Sequence edits to a minibinder against a Micromonospora SCP-2 family protein

The target is an SCP-2 sterol transfer family protein from Micromonospora, and the sequence used may be one domain of it.

Target sequence: MTATSAFFDRLTVAGQDPRFSKVCGSVRFDIRDGDHLDQWLLDIDHGRMRVTRSGAPATTVIMVSARVADAMARGEVNGLAAITRGEILVDGDLGLALRIGRLFPREPEPPEHGGRDDGRDAARNDGPDGGG

Starting minibinder, 94 residues: DKVSKNGNFIIVEVDEDDTVEEVLEKVKALGVPVDEKELAKMVEEIRKAMEEARKKDPNADFEEEFVDEKNGLTVVGKYENGEIKMYVFVRIKQ

Folding the sequences together gives this model.
């Protein structure tokens, strides 16, 4: 399981995020690894999160390599920084794209209040820290 | 670089110490139509939000954005690892 797929699985399991309670829209992630294209469609409806494997049109399309997507899912690359460097291309609603960044981990060492992996197996990756 | 491009957006990085007027001048230099009154308001709002966030927790990273989708204008303020970064995104359109 890649860090990217684990990230989307965590969104599916959570089912919603109250930080997005006033957000409606869709974001499609076009993740490229060589000749392979993975497409993940995130639908947000007043905070409810639904993820599907779909190439359907979306309000925002985010184009990124698999390597960068995995680094973002691990909290190693910040989404805004990646956009400014051209590692991520955004087509459509930029505001929605920036808000989606908050779903990704922001920092590898958060303030000390629960500083371990929450008991997850290494193959499932760490839990969310509130993305940037 | 203080100016870059991402698809249909021009990204202007502005200095922490720029006045609102200096930010307006940098964005106006792009040569695209910009609602100056709205941009000035957004810059003031993002700076206020950033100062309030730093007062609550000066060690926490944060990222705030104000969006005017109608005018293709977004202002972002970010505080990370002791650095303040501010950006103006302008849609140059299709």
């Amino acid at each position: 399981m890649t860090a990217t797929s684990a990230f989307f699985d965590r969104l599916t399991v959570a089912g919603q995020d109250p930080r997005f309670s006033k957000v409606c829209g869709s974001v499609r992630f076009d993740i490229r690894d060589g000749d392979h294209l993975d497409q993940w469609l995130l639908d947000i409806d007043h905070g409810r999160m639904r993820v599907t494997r779909s190439g359907a049109p979306a309000t925002t399309v985010i184009m990124v390599s698999a390597r960068v997507a995995d680094a973002m899912a691990r909290g190693e690359v910040n989404g805004l920084a990646a956009i400014t460097r051209g590692e991520i291309l955004v087509d459509g609603d930029l505001g929605l794209a920036l808000r989606i960044g908050r779903l990704f981990p922001r920092e590898p060492e958060p303030p000390e209040h629960g500083g371990r992996d929450d008991g997850r197996d290494a193959a499932r990756n760490d839990g969310p820290d509130g993305g940037g | 670089d203080k100016v870059s491009k991402n698809g249909n957006f021009i990204i202007v990085e502005v200095d922490e110490d720029d006045t609102v007027e200096e930010v307006l001048e940098k964005v106006k230099a792009l040569g695209v139509p910009v609602d100056e009154k709205e941009l000035a308001k957004m810059v003031e709002e993002i700076r206020k939000a950033m100062e309030e966030a730093r007062k609550k927790d000066p060690n926490a990273d944060f990222e705030e954005e104000f969006v005017d989708e109608k005018n293709g204008l977004t202002v972002v303020g970010k505080y990370e690892n002791g650095e303040i970064k501010m950006y103006v995104f302008v849609r140059i359109k299709q």

The target's site includes helical residues (L80, I83, T84, L94, G95, L98), a short strand (L89 to D91) and the adjoining loops, with R102 and R106 at one side. The binder meets it mainly with strand residues. All structures and all gains or losses in binding described here come from computation, and none has been checked by experiment. Each variant is compared with the baseline, the best design up to that point.

Variant 1. N6M, D61E and Y87L together are expected to hurt binding. The binder's N6 hydrogen-bonds to the backbone of target I83, I88 and V90, whereas methionine offers only nonpolar contact. E61 gains a salt bridge to target R106, and L87 lies against target L80 and T84 as the tyrosine does. The lost hydrogen bonds are a plausible cause, though no edit is isolated. The starting design remains the baseline.

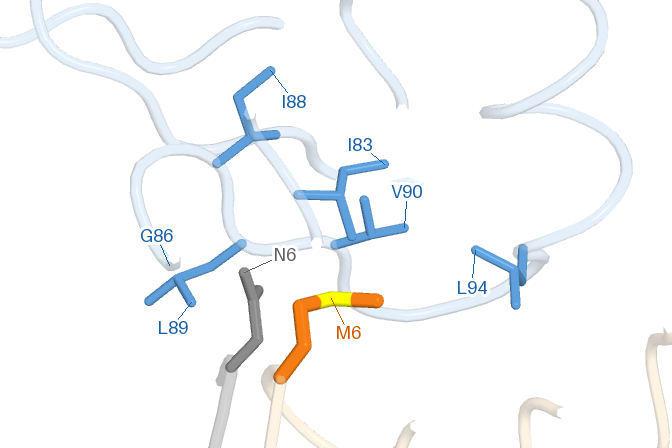
N6M near target I83, I88, L89 and V90, with the old side chain gray, the new one orange and target residues blue. In every panel, a dashed line is a polar contact in that particular model; some don't hold up in repeat predictions, and the text doesn't count them.

Variant 2. F9W leaves predicted binding about the same. Both aromatic rings rest against target L94, and the larger one finds no additional partner here. The edit is not kept.

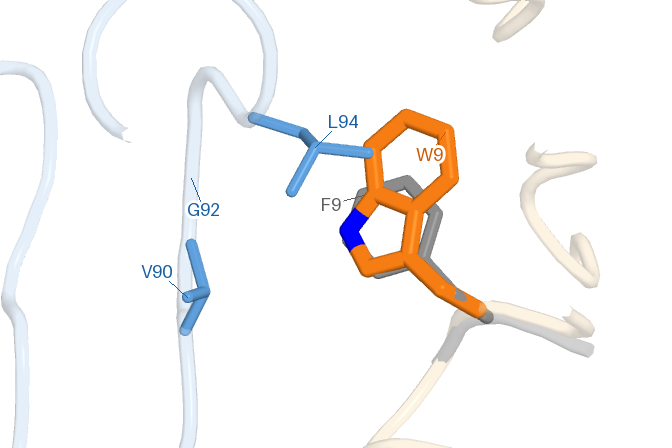
F9W with target V90, G92 and L94.

Variant 3. F9L, I11A and E65Q give a far poorer predicted binder. The complex cannot be modelled reliably, so the new contacts are unknown. In the baseline, binder F9 covers target L94, I11 meets T84, and E65 lies against L98 while pairing with R99 and R102. Shrinking two hydrophobic side chains while removing a charge may weaken too much of the interface at once. The baseline stands.

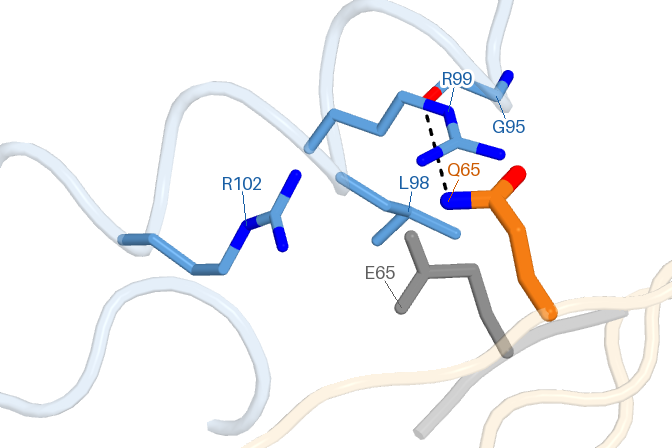
E65Q with target G95, L98, R99 and R102.

Variant 4. The combination of F9W, F62Q and E65D is inferior by the score. Aspartate keeps the charge at binder position 65 but is shorter, and it loses the contact with target L98 and the salt bridges to R99 and R102. Binder E63 also loses its backbone hydrogen bond to R102, while Q62 only grazes target R106. Since F9W alone is neutral, the shorter reach of D65 is a reasonable suspect, although F62Q may contribute. None of the edits is retained.

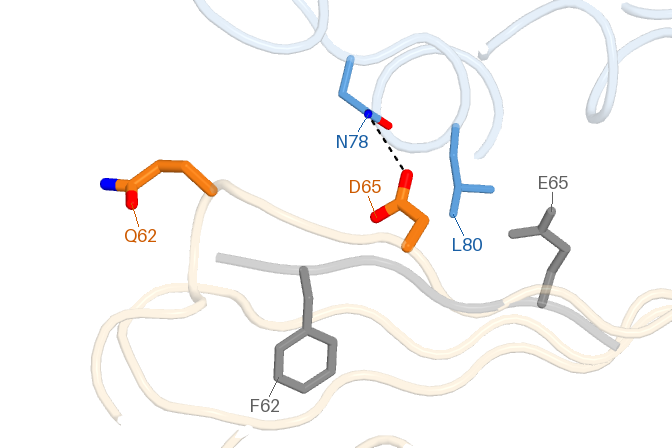
E65D and F62Q with target N78 and L80, the old binder superimposed on the new pose.

Variant 5. With E80K, Y87M and R91A, the design is a poorer predicted binder. Binder position 80 gives up glancing contacts with target N78 and R106, M87 keeps the tyrosine's partners, target L80 and T84, and binder position 91 has no consistent contact before or after. The binder shifts on the target, but these small contact changes do not explain the loss. The baseline is unchanged.

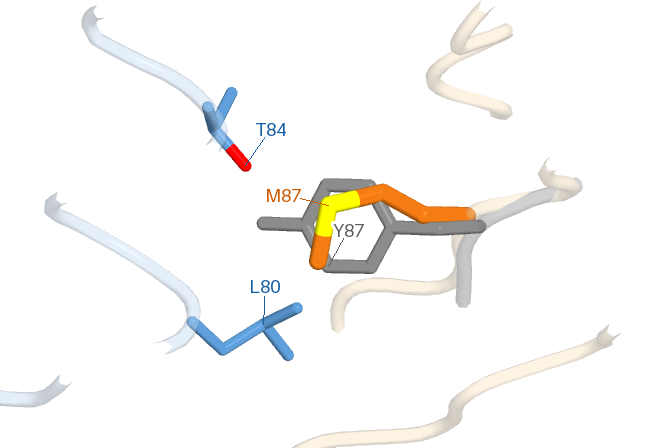
Y87M with target L80 and T84.

Variant 6. E65Y is expected neither to help nor to hurt. Tyrosine gives up the salt bridges to target R99 and R102 but lies against L98 and R99. Its broad ring may compensate for the missing charge, so the salt bridges appear replaceable. The baseline keeps E65.

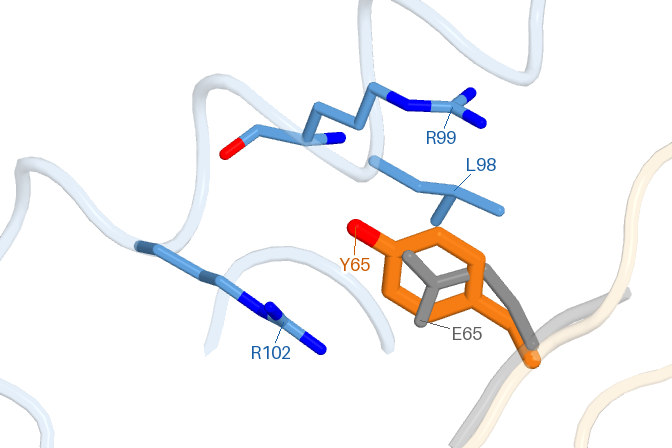
E65Y with target L98, R99 and R102, the old binder superimposed on the new pose.

Variant 7. N8S, F9W and I11Q make a far better predicted binder. In a binder loop, N8 only brushes target D91, whereas S8 forms a backbone-to-backbone hydrogen bond with V90 and further bonds with D91 and G92. Binder W9 still covers target L94 and now bonds to the G92 backbone, and Q11 adds a bond to the T84 backbone while staying against that residue. These gains seem to outweigh the loss of the binder's E63 bond to R102, K78 bond to N78 and Y87 contact with L80. F9W alone changes little, so the benefit requires at least one of the other edits. This variant becomes the baseline.

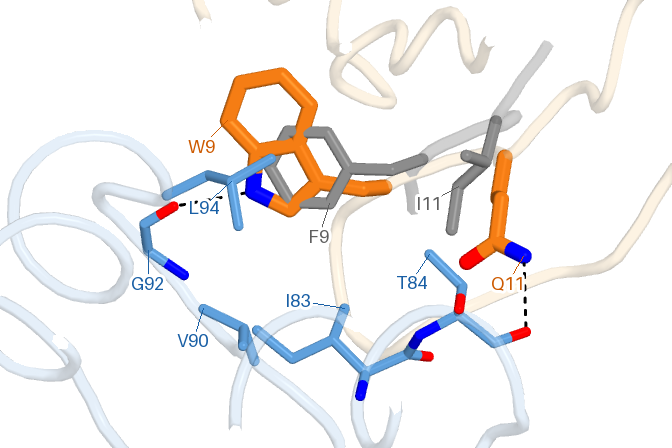
F9W and I11Q with target I83, T84, V90, G92 and L94.

Variant 8. S8N, which restores the original residue, is expected to hurt. Asparagine keeps the hydrogen bonds to target V90, D91 and G92 and also presses against D91, while the binder shifts. The contacts alone do not explain the decline, though the smaller serine may fit this loop more easily. The reversal shows that serine contributes to the preceding predicted gain, and S8 stays.

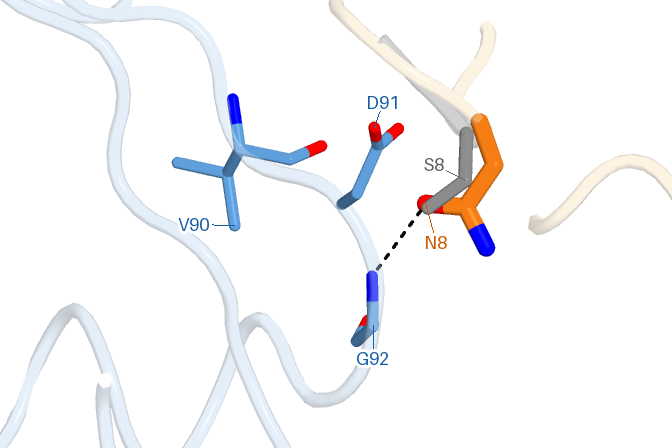
S8N with target V90, D91 and G92, the old binder superimposed on the new pose.

Variant 9. K78Y is superior by the score. In the baseline, binder K78, on the fourth strand, makes only marginal contact with target N78, L80 and A81. Tyrosine settles against L80, A81 and T84 and hydrogen-bonds to T84. Binder E80 also gains a salt bridge to target R85, and binder F89 reaches T84. A ring tipped with a hydroxyl probably suits this largely nonpolar helical surface better than a flexible, charged lysine. K78Y is carried into the baseline.

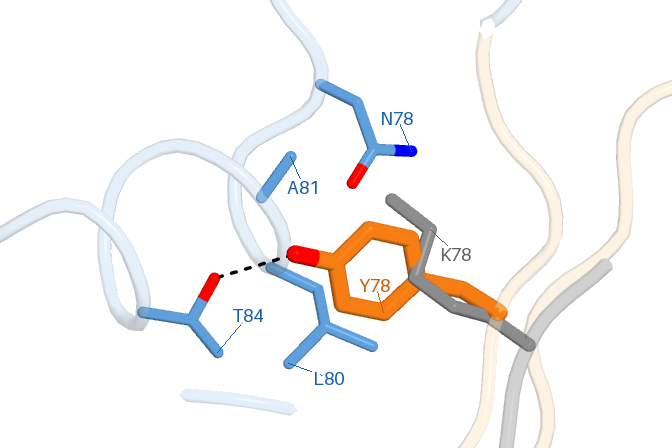
K78Y with target N78, L80, A81 and T84.

Variant 10. E65Y, now on the updated baseline, scores about level with it. The binder shifts and loses the salt bridge to target R102, but the tyrosine retains contact with L98. As in variant 6, covering L98 may be enough at this position. The edit is not adopted.

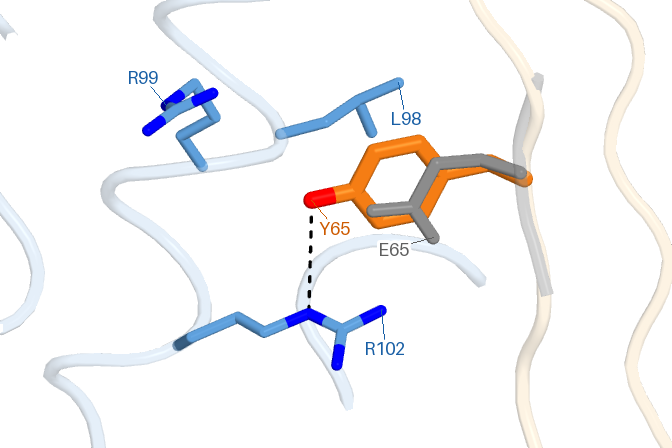
E65Y with target L98, R99 and R102.

Variant 11. N6F, Q11Y and V76T are expected to hurt binding severely. No dependable complex is obtained. The edits replace the binder amides that bond to the target backbone at I83, I88 and V90 (N6) and at T84 (Q11) with bulky rings, and they make the residue facing target L80 more polar. Any of these could matter, although losing N6 also accompanies the decline in variant 1. The baseline holds.

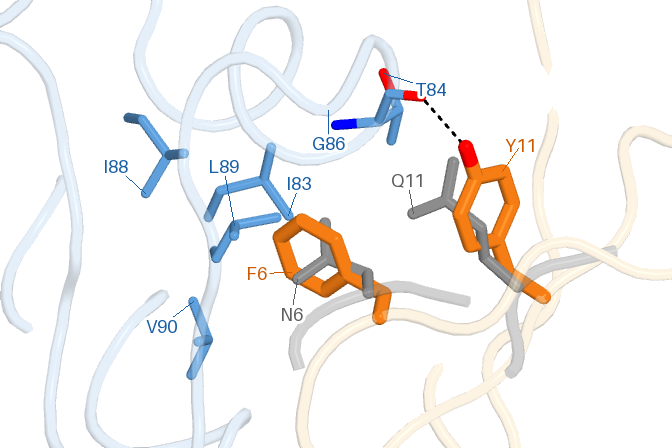
N6F and Q11Y with target I83, T84, G86, I88, L89 and V90.

Variant 12. S4R makes no appreciable difference to predicted binding. Binder S4 has no lasting contact, whereas arginine reaches the backbone of target T84 and R85 and lies along R85. The cost of ordering a long side chain beside another positive charge may offset the new hydrogen bonds. S4 is kept.

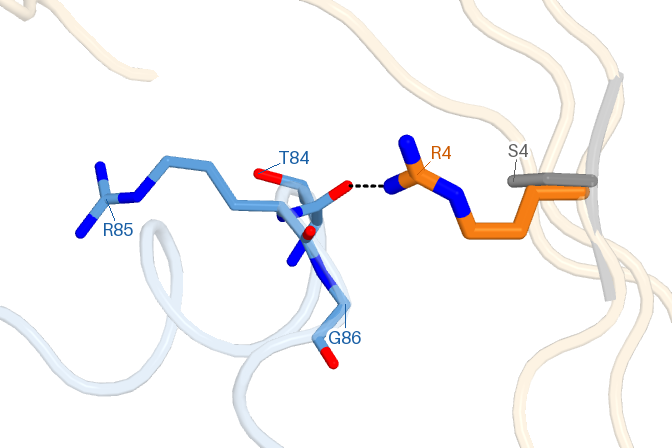
S4R with target T84, R85 and G86.

Variant 13. E64F is neither superior nor inferior by the score. The binder's placement changes, but neither side chain engages the target consistently, which fits a position outside the interface. The edit is set aside.

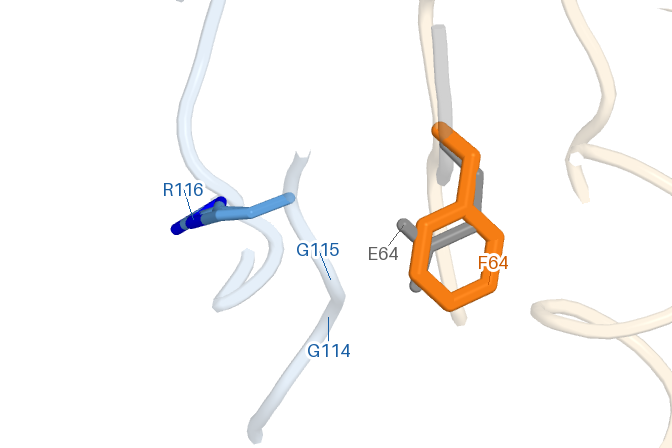
E64F with target G114, G115 and R116, the old binder superimposed on the new pose.

Variant 14. G7A, E65K and F89I yield a much poorer predicted binder. Its placement is too uncertain to assign contacts. Binder G7 sits close to target L89 to D91, where a methyl group might disturb the loop. K65 puts a positive charge where glutamate pairs with target R102, and I89 removes the ring that spans target I83, T84 and L94. The individual effects cannot be separated, and the baseline is retained.

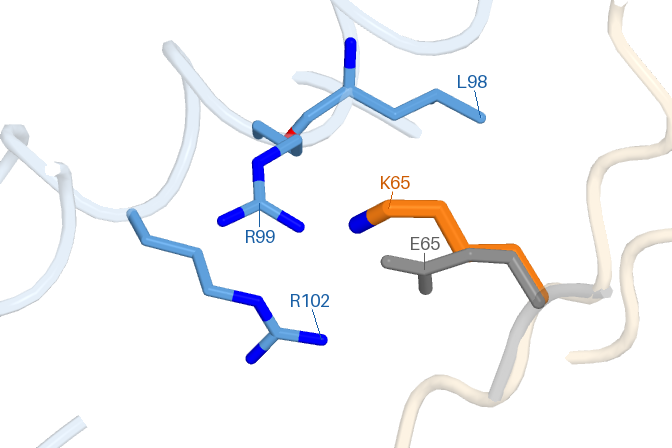
E65K with target L98, R99 and R102, the variant superimposed on the earlier design's pose.

Variant 15. The set W9Q, E65L and V76Y is markedly inferior by the score. Binder Q9 keeps the bond to target G92 and the contact with L94, though with less nonpolar surface. L65 meets target L80 and L98 without the R102 salt bridge, and Y76 extends from L80 to T84. The binder moves: its E69 gains a salt bridge to target R99, but its E63 and Y78 leave L80 and its V67 leaves G95. Crowding by the larger residue at 76 is one possible cause. The edits are discarded.

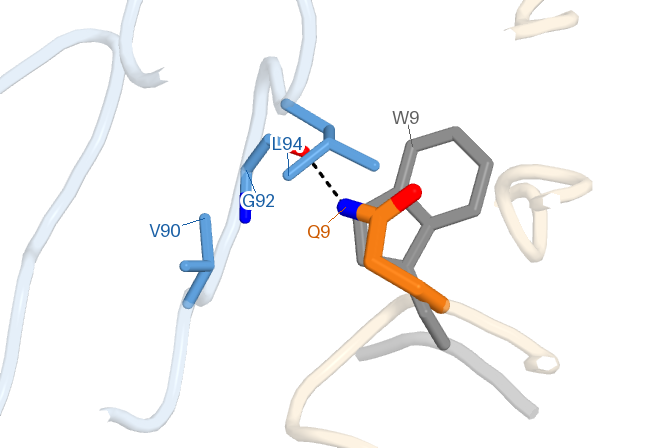
W9Q with target V90, G92 and L94.

Variant 16. E69Y gives a predicted binder comparable to the baseline. Binder E69 lies against the like-charged target D93, and tyrosine replaces that repulsion with a hydrogen bond. The chemistry looks favorable, but this loop contact apparently carries little weight. The edit is not carried forward.

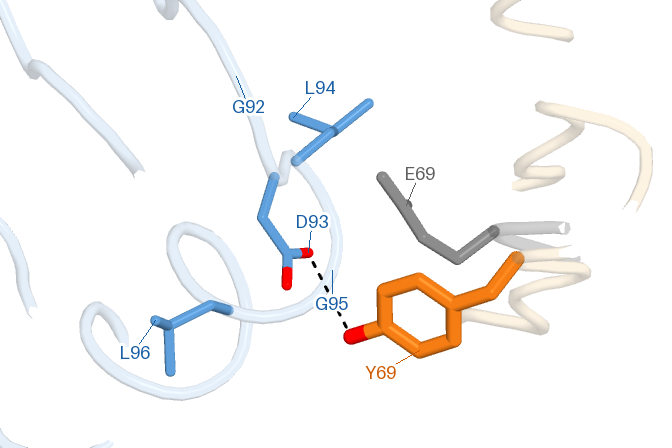
E69Y with target G92, D93, L94, G95 and L96.

The best design overall is variant 9, which carries N8S, F9W, I11Q and K78Y. It is a far better predicted binder than the starting design, and its interface is modelled with confidence.

Final sequence: DKVSKNGSWIQVEVDEDDTVEEVLEKVKALGVPVDEKELAKMVEEIRKAMEEARKKDPNADFEEEFVDEKNGLTVVGYYENGEIKMYVFVRIKQ

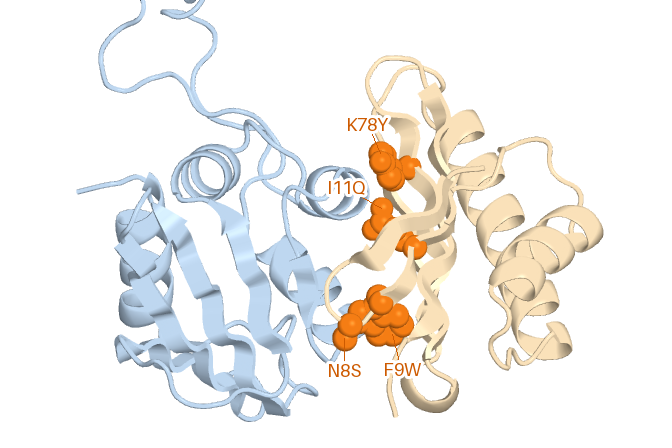
The final complex, with the target pale blue, the binder pale orange and side chains that differ from the start as orange spheres.

Against this target, the predictions favor hydrogen bonds to the exposed backbone from I83 to G92, combined with aromatic cover of the neighboring helices. On the binder, this means an amide at 6, serine rather than asparagine at 8, and tryptophan at 9 alongside glutamine at 11. Tyrosine at 78 covers target L80, A81 and T84, supported by binder V76, Y87 and F89. Binder position 65 accepts glutamate or tyrosine, both of which reach target L98, while the added contacts at 4 and 69 bring no predicted gain. The predictions caution against nonpolar replacements for N6, aspartate or lysine at 65, a bulky residue at 76 and the loss of rings at 9, 87 or 89, although each of these is seen only in combination with other edits.